Biochemist: The target is an Asp23/Gls24 family envelope stress response protein from Rothia, or possibly one domain of it: MGSTSVMPRPRSIMDAIIAETRHGTQVEMPDTDLGPYSMSEFSLRALIRRIVDSVPGARSLRSSFEHAPSSEEHRGLGVPEGVSCRISAYAPVKSLPQLAQQVRDAVREACYENLGISPTVNVHIEDIHHDD

The starting binder is an antibody Fv: VH: EVQLQESGPSLVKPSQTLSLTCSVTGDSVESRGWSWIRKFPGNKLEYMGYINIFGQPFYHPSLKSRISITRDTSKNQYYLQLNSVTTEDTATYYCARGLGRYWGQGTSVTVSS VL: DIVLTQSPATLSVTPGDSVSLSCRASQSISDDLHWYQQKSHESPRLLIKYTSTRLSGIPSRFSGSGSGTDFTLSINSVETEDFGMYFCQQSLKQPITFGGGTKLEIK

Structure prediction before any mutation:
Amino acid sequence: MGSTSVMPRPRSIMDAIIAETRHGTQVEMPDTDLGPYSMSEFSLRALIRRIVDSVPGARSLRSSFEHAPSSEEHRGLGVPEGVSCRISAYAPVKSLPQLAQQVRDAVREACYENLGISPTVNVHIEDIHHDD
Amino acid sequence: EVQLQESGPSLVKPSQTLSLTCSVTGDSVESRGWSWIRKFPGNKLEYMGYINIFGQPFYHPSLKSRISITRDTSKNQYYLQLNSVTTEDTATYYCARGLGRYWGQGTSVTVSS
Amino acid sequence: DIVLTQSPATLSVTPGDSVSLSCRASQSISDDLHWYQQKSHESPRLLIKYTSTRLSGIPSRFSGSGSGTDFTLSINSVETEDFGMYFCQQSLKQPITFGGGTKLEIK
Repeated sequence: MGSTSVMPRPRSIMDAIIAETRHGTQVEMPDTDLGPYSMSEFSLRALIRRIVDSVPGARSLRSSFEHAPSSEEHRGLGVPEGVSCRISAYAPVKSLPQLAQQVRDAVREACYENLGISPTVNVHIEDIHHDD
Repeated sequence: EVQLQESGPSLVKPSQTLSLTCSVTGDSVESRGWSWIRKFPGNKLEYMGYINIFGQPFYHPSLKSRISITRDTSKNQYYLQLNSVTTEDTATYYCARGLGRYWGQGTSVTVSS
Repeated sequence: DIVLTQSPATLSVTPGDSVSLSCRASQSISDDLHWYQQKSHESPRLLIKYTSTRLSGIPSRFSGSGSGTDFTLSINSVETEDFGMYFCQQSLKQPITFGGGTKLEIK
């Protein structure tokens, strides 16, 4: 008899991330002094999406990750060393380079503040949309 | 508004354990990462360690044999324990959130006989 | 450990002068370099994050530049309220480290 979970409606992005940390493909985090630690790839993607979407003028299309080698053979993905954020820009924007920098900084800061990691973050503006 | 407040002893004898509390208001201790930083006489800063949103600690390697950072979500507090202190641990101790946007006011701790 | 070396250790200036404070990293830290101010009897205050991003409420006379291993905090037209300690900090690799500080003092 496996565990059945009905996901409660989370009140914040952090609550949703916590609820999902035990499911799916695991991503290693830096070793902690209480032992090995990981989070689900889904939760990591959800965090990135929420942060990108919080930046005025940006919306996340997708993200991809570069991982260090896994410390456990055949176990999940290694520590994230890179994040590539592909985004839509929504006009009017004053400066696409400034928007990209704002997204990059927001994602880096969130990774550090919430997870204690500092991956390289690259932002690619895939398209530009007008208000609708 | 997020506020952090350190509390604990101002004087500790060598070989004892220094125990400090950071009380957090305006934010949930489990929704953010929190750090302990100290400033030595002579104005040198040391990042002692960090506890992430999952309660997992990361310690400075020079301290890892004697440091513990923990939290209590029901009290909205997080803690520093530093075992086997010496006079070299005399410093002002700060709690801080994340990249250091919010700092406590600091608490001065002297280690002496 | 990534060592951050700040220079000069002390910088004596008259209000109105423009100054530059240096932070040099022992290995590349990309732009993961942050600047803090600490005045007497106060807690440190984050001024600049990620080399050049000034925090809200920080006067425009503060600016940061650099990359890789060499970083500069510039203060155009120092005001009397600016005197105190300045620290750089890197957040790229554990352990997180601070520079030794630069004291900005009145001449």

Where does it sit?

Structural biologist: Mainly on the target's helix from Arg108 to Leu115, the following loop through Ser118, and a loop around Thr32 to Tyr37. Numbering is sequential along each chain, and antibody residues are marked heavy or light. All structures and outcomes here are model predictions, plausible but never measured.

Biochemist: The first step is heavy F54G/R97H/R101Q with light I96L. What do the original residues touch?

Structural biologist: Heavy Phe54 packs against Tyr37, Met39 and Leu115, heavy Arg97 grazes Glu113, heavy Arg101 pairs with Glu109, and light Ile96 rests on Tyr112. Predicted affinity holds level, so the starting design remains the current lead. The glycine gives up the ring's packing, heavy His97 and Gln101 hydrogen-bond to Glu113 and Glu109 respectively, and light Leu96 still meets Tyr112. Gains and losses may cancel.

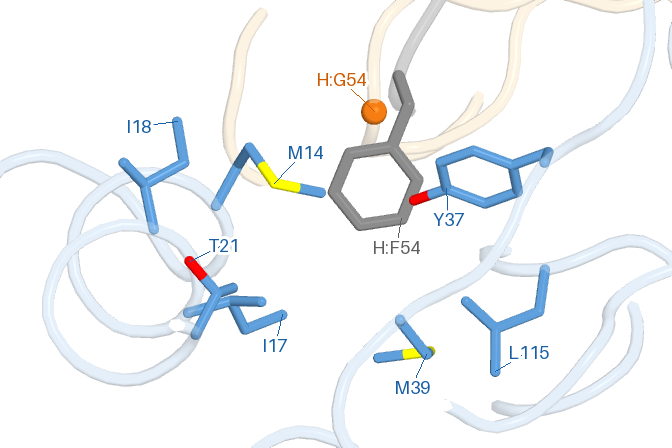
Heavy F54G near Tyr37, Met39 and Leu115, with the old side chain gray, the new one orange and target residues blue. Dashes in these pictures mark polar contacts in a single prediction; the text counts only contacts that most of the models share.

Biochemist: What about heavy G33L, where the glycine makes a backbone hydrogen bond with Glu113?

Structural biologist: The modelled interaction gets weaker. Leucine keeps that bond and adds packing on Glu113, so the contacts don't explain it. Perhaps this CDR-H1 position needs glycine's small size or flexibility.

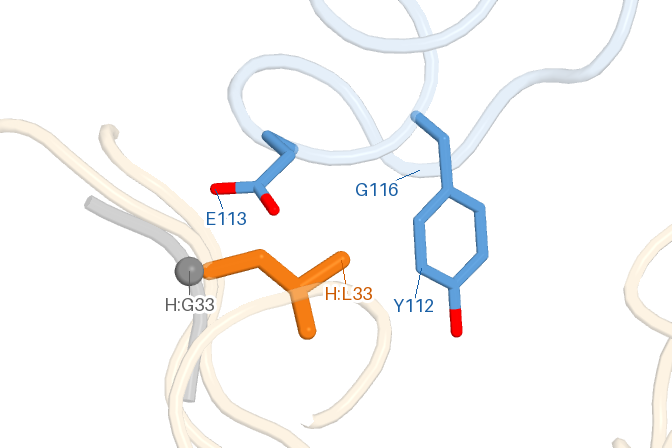
Heavy G33L beside Tyr112, Glu113 and Gly116.

Biochemist: Next is heavy S31G with light L92K. The serine only brushes Asn114, and the leucine Ser118.

Structural biologist: Predicted affinity increases, and this becomes the current lead. Heavy Gly31 stays marginal, while light Lys92 hydrogen-bonds to the Ser118 backbone, though light Asp32 loses its salt bridge to Arg108. A long polar side chain may suit that loop, but the two substitutions aren't separated.

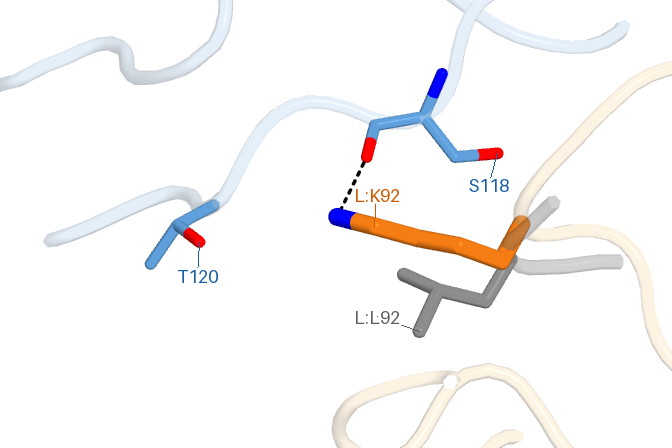
Light L92K beside Ser118 and Thr120.

Biochemist: And heavy G33L on this lead, with the glycine still bonded to Glu113?

Structural biologist: It weakens the modelled interaction. Leucine again keeps the bond and packs on Glu113, but heavy Tyr50 loses its hydrogen bonds to the Tyr112 and Glu113 backbone, and heavy Asn52 its bond to Tyr37. The bulk probably disturbs neighbouring CDR-H2.

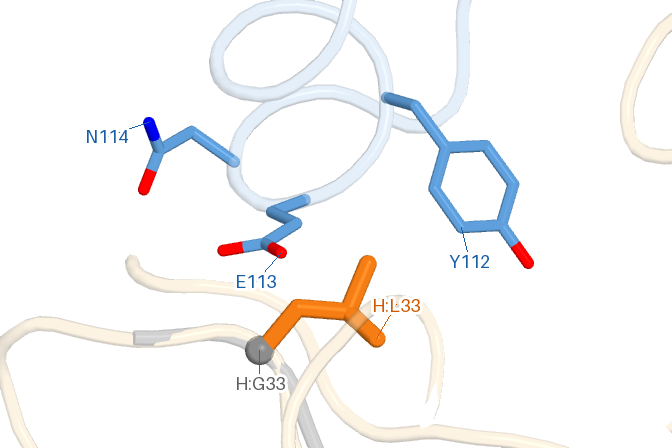
Heavy G33L beside Tyr112, Glu113 and Asn114.

Biochemist: Heavy Tyr50 makes those backbone bonds and packs on Glu113. What does heavy Y50K do?

Structural biologist: Predicted affinity is about the same, and the lead stands. Lysine drops the packing but keeps the bonds, suggesting that either side chain can reach the carbonyls at the helix end in this pose.

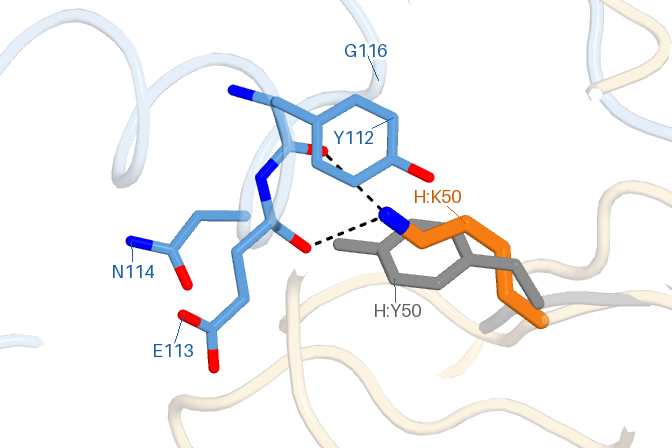
Heavy Y50K near Tyr112, Glu113, Asn114 and Gly116.

Biochemist: Then light K92T, replacing the lysine bonded to the Ser118 backbone?

Structural biologist: Predicted affinity decreases. Threonine hardly reaches Ser118, and new packing between heavy Phe54 and Ile18 doesn't compensate. The longer side chain seems to fit better here.

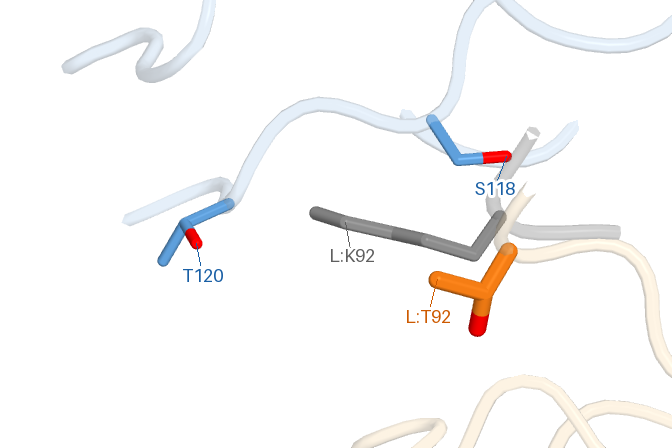
Light K92T beside Ser118 and Thr120.

Biochemist: Now heavy G33L with light S91G. The glycine bonds to Glu113, while the serine packs on Tyr112 and bonds to Ser118 through its backbone.

Structural biologist: The modelled interaction gets weaker, and the pose shifts. Heavy Leu33 trades the Glu113 bond for packing on Asn114, and heavy Tyr50 and Asn52 again lose their bonds. Light Gly91 keeps only the Ser118 bond. The leucine is the likelier cause, given its effect alone.

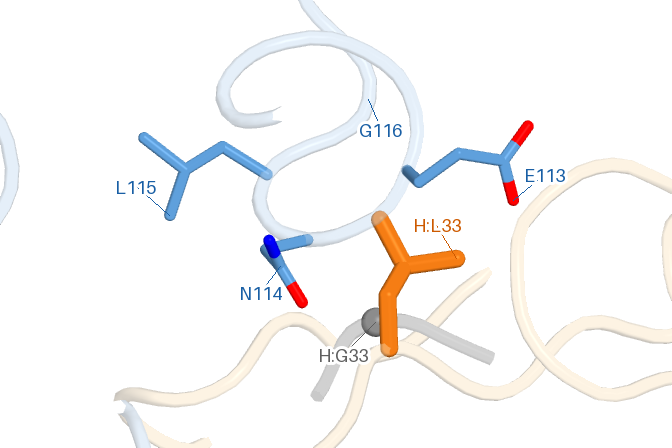
Heavy G33L near Glu113, Asn114 and Leu115, with the old binder laid onto the new pose.

Biochemist: Light Ile96 packs on Tyr112. How does light I96Y fare?

Structural biologist: Predicted affinity is essentially unchanged, so it isn't kept. Tyrosine retains the packing and bonds to the Gly116 backbone. Salt bridges form from heavy Arg97 to Glu113 and light Asp32 to Arg108, while light Lys92 loses its bond. Several side chains apparently serve against Tyr112.

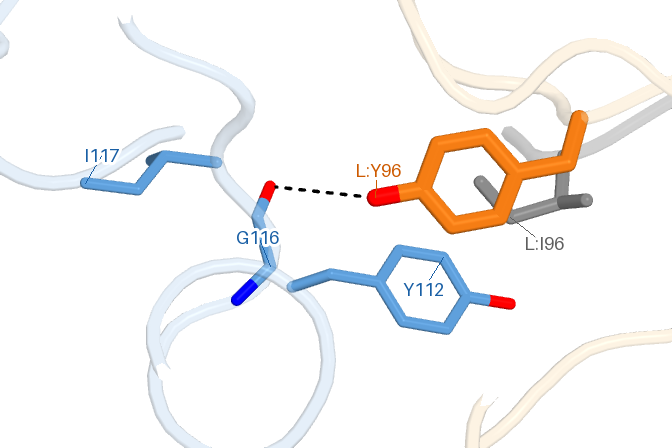
Light I96Y beside Tyr112, Gly116 and Ile117.

Biochemist: What about heavy F58R with light S91T? The phenylalanine lies on Pro30 and Thr32, and the serine contacts Tyr112 and Ser118.

Structural biologist: The modelled interaction holds steady, as does the lead. Heavy Arg58 packs on Pro30 and bonds to the backbone of Pro30 and the target's Asp31, and light Thr91 preserves the serine's contacts. Lost bonds from heavy Tyr50 and Asn52 may offset the gain.

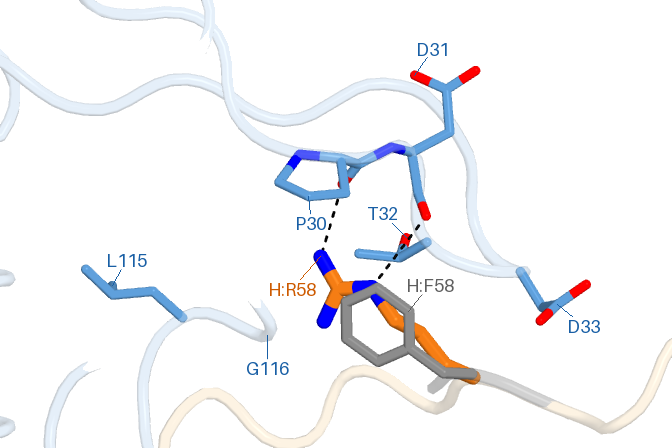
Heavy F58R near the target's Pro30, Asp31 and Thr32.

Biochemist: The next step is heavy I53Y/L99M. The isoleucine packs on Met14 and Asn114, with a backbone bond to the latter, and the leucine packs on Tyr112.

Structural biologist: Predicted affinity decreases. Heavy Met99 still meets Tyr112, but heavy Tyr53 keeps only the Asn114 packing, and heavy Asn52 lets go of Tyr37. The ring may be too large there, though the methionine could contribute.

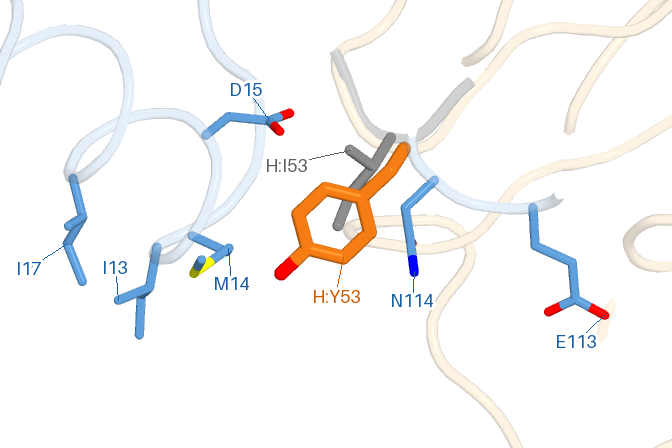
Heavy I53Y near Met14, Glu113 and Asn114.

Biochemist: And light K49D/K92I? Light Lys49 packs on Glu109 and forms a salt bridge with it, and light Lys92 bonds to Ser118.

Structural biologist: The modelled interaction gets much weaker, leaving no reliable pose from which to read contacts. Aspartate would plausibly repel Glu109, and isoleucine offers no side-chain hydrogen bond, but their shares are unknown.

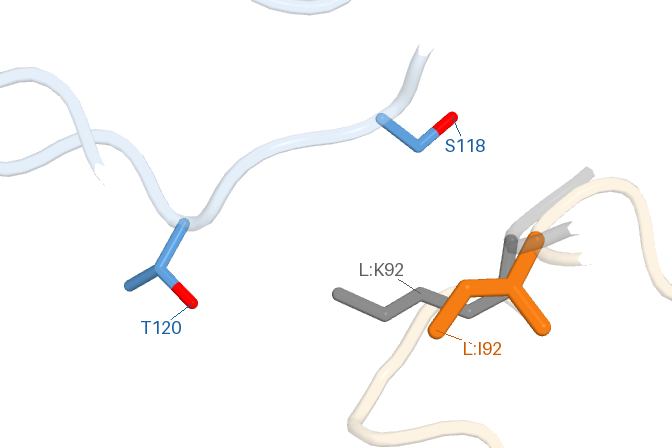
Light K92I near Ser118 and Thr120, with the variant laid onto the earlier design's pose.

Biochemist: Light Asp31 forms salt bridges with Arg104 and Arg108. What happens with light D31Y?

Structural biologist: Predicted affinity decreases. Tyrosine packs on and hydrogen-bonds to both arginines, and light Asp32 and Tyr50 gain contacts too. The negative charge at this position seems worth more than all of that.

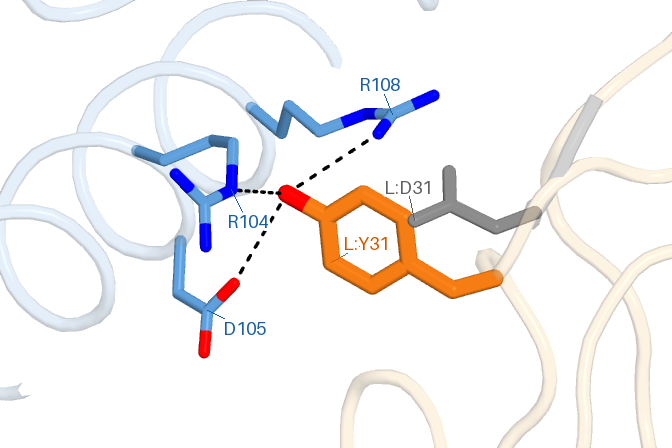
Light D31Y beside Arg104, Asp105 and Arg108.

Biochemist: Next, heavy E30T/L99G with light D32Y/S91G. What do these positions start with?

Structural biologist: Heavy Glu30 has no stable contact, and light Asp32 only skims Arg108 and Ser118. Heavy Leu99 and light Ser91 pack on Tyr112, the serine also bonding to Ser118. The modelled interaction gets stronger, making this the current lead. Light Tyr32 packs on Ser118 and bonds to the Pro119 backbone, light Gly91 keeps its bond, and heavy Thr30 grazes Met14. Both glycines give up packing on Tyr112, heavy Phe54 leaves Tyr37, and heavy Gln56 leaves Thr32. Less bulk may let the loop around Ser118 settle closer, but no substitution can be credited alone.

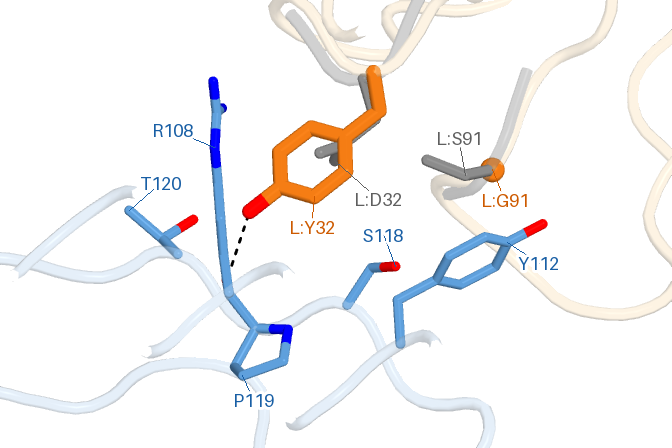
Light D32Y/S91G near Arg108, Tyr112, Ser118 and Pro119.

Biochemist: What about heavy F58S with light D31N? The phenylalanine covers Pro30 and Thr32, and the aspartate now pairs with just Arg108.

Structural biologist: Predicted affinity decreases. Both replacements make only glancing contact, and heavy Ile53 comes off Leu115, although light Tyr32 gains packing on Arg108. Losing the charge fits the light D31Y result, but losing the ring may matter too.

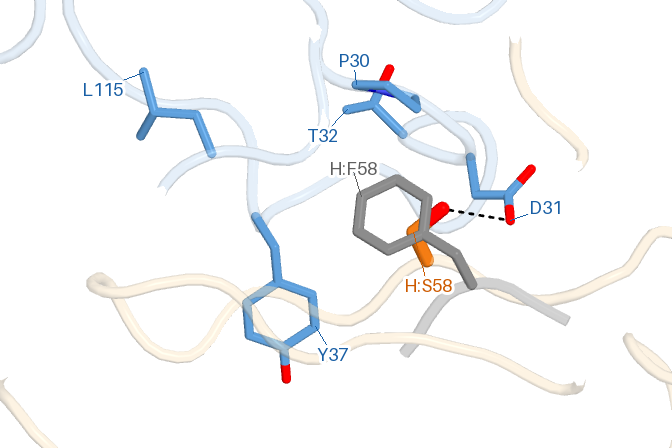
Heavy F58S near the target's Pro30, Asp31 and Thr32.

Biochemist: Then heavy G33N/I53L/G55Y/F58L. What is being replaced?

Structural biologist: Heavy Gly33 bonds to Glu113, and heavy Ile53 packs on Met14, Asn114 and Leu115, with a backbone bond to Asn114. Heavy Gly55 has no lasting contact, and heavy Phe58 lies on Pro30 and Thr32. Predicted affinity decreases sharply, and the model finds no convincing placement. Filling both glycine positions could distort these loops, though any of the substitutions might be responsible.

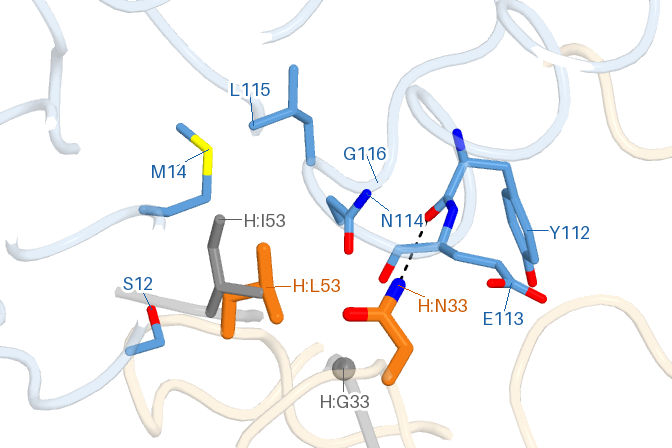
Heavy I53L/G33N near Met14, Glu113, Asn114 and Leu115.

Biochemist: Light Tyr32 packs on Ser118 and bonds to the Pro119 backbone. What does light Y32R do?

Structural biologist: The modelled interaction gets stronger, and this is now the current lead. Arginine keeps both contacts and adds a hydrogen bond to Ser118, which may outweigh sitting near the like-charged Arg108. Heavy Ile53 gains packing on Leu47. Heavy Gly33 and light Lys92 lose their hydrogen bonds, so neither bond appears essential.

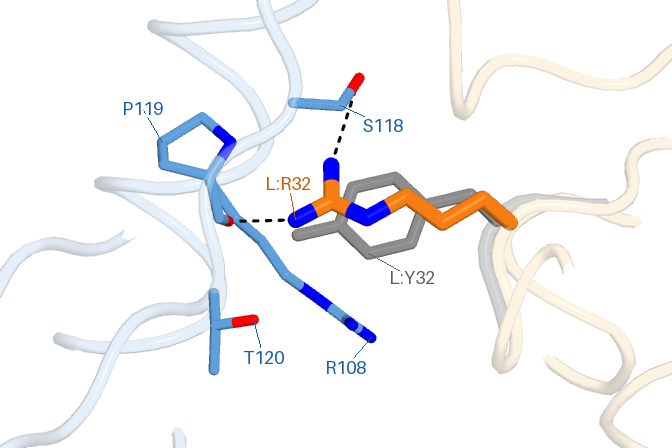
Light Y32R beside Arg108, Ser118 and Pro119.

Biochemist: And heavy Y50K with light D31S? The tyrosine now bonds to the backbone from Glu113 through Gly116 and packs on Leu115 and Gly116, while the aspartate pairs with Arg108.

Structural biologist: Predicted affinity decreases steeply, with no trustworthy pose. Heavy Y50K was neutral earlier, which points toward the lost charge, but the tyrosine has since taken on a larger role, so both may matter.

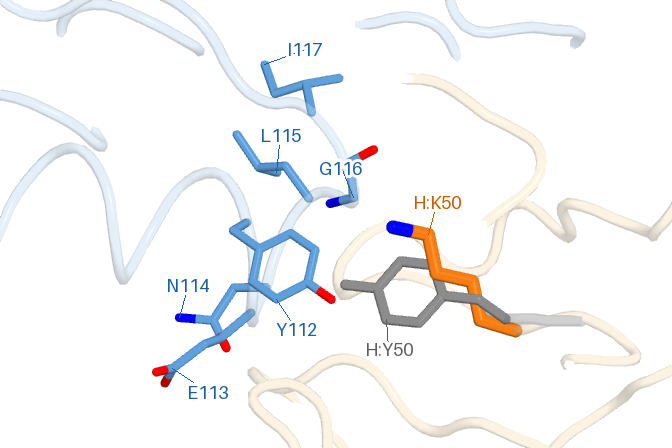
Heavy Y50K near Glu113 through Gly116, with the variant laid onto the earlier design's pose.

Biochemist: Which design comes out best?

Structural biologist: The lead from the light Y32R step, carrying heavy E30T/S31G/L99G and light D32R/S91G/L92K relative to the start. Its predicted affinity is far higher, and its interface is modelled with confidence: VH: EVQLQESGPSLVKPSQTLSLTCSVTGDSVTGRGWSWIRKFPGNKLEYMGYINIFGQPFYHPSLKSRISITRDTSKNQYYLQLNSVTTEDTATYYCARGGGRYWGQGTSVTVSS VL: DIVLTQSPATLSVTPGDSVSLSCRASQSISDRLHWYQQKSHESPRLLIKYTSTRLSGIPSRFSGSGSGTDFTLSINSVETEDFGMYFCQQGKKQPITFGGGTKLEIK

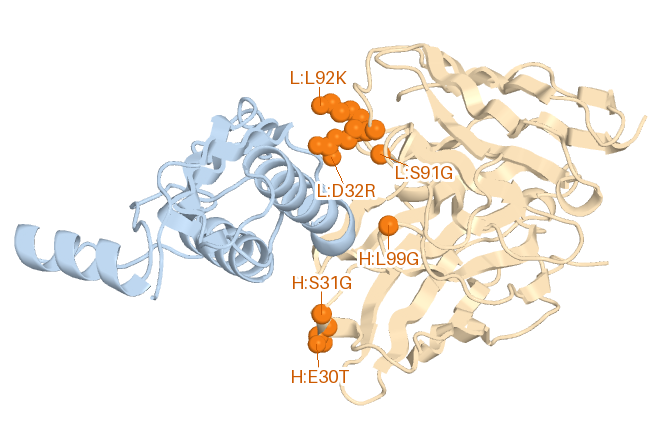
The final complex, with the target pale blue, the binder pale orange and side chains that differ from the start as orange spheres.

Biochemist: So what does this target want from a binder?

Structural biologist: The predictions favor opposite charges facing the helix: light Asp31 for Arg108 and light Lys49 for Glu109, with light Tyr50 packing on both. At the helix end, they favor backbone hydrogen bonds from heavy Tyr50, Asn52 and Ile53, and hydrophobic packing around Leu115 from heavy Ile53 and Phe54. Heavy Gln56 holds Leu34 and Tyr37, and light Gln89 and Gln94 bond to Tyr112 and Gly116 respectively.

Near Ser118 and Pro119, they favor long hydrogen-bond donors, arginine at light 32 and lysine at light 92, alongside a backbone bond from light 91. Glycine belongs to the best combination at light 91 and heavy 99, though its own contribution is unresolved. They argue against enlarging heavy Gly33, neutralizing light Asp31 or shortening light Lys92, and, less certainly, against an acid at light 49 or a large ring at heavy 53.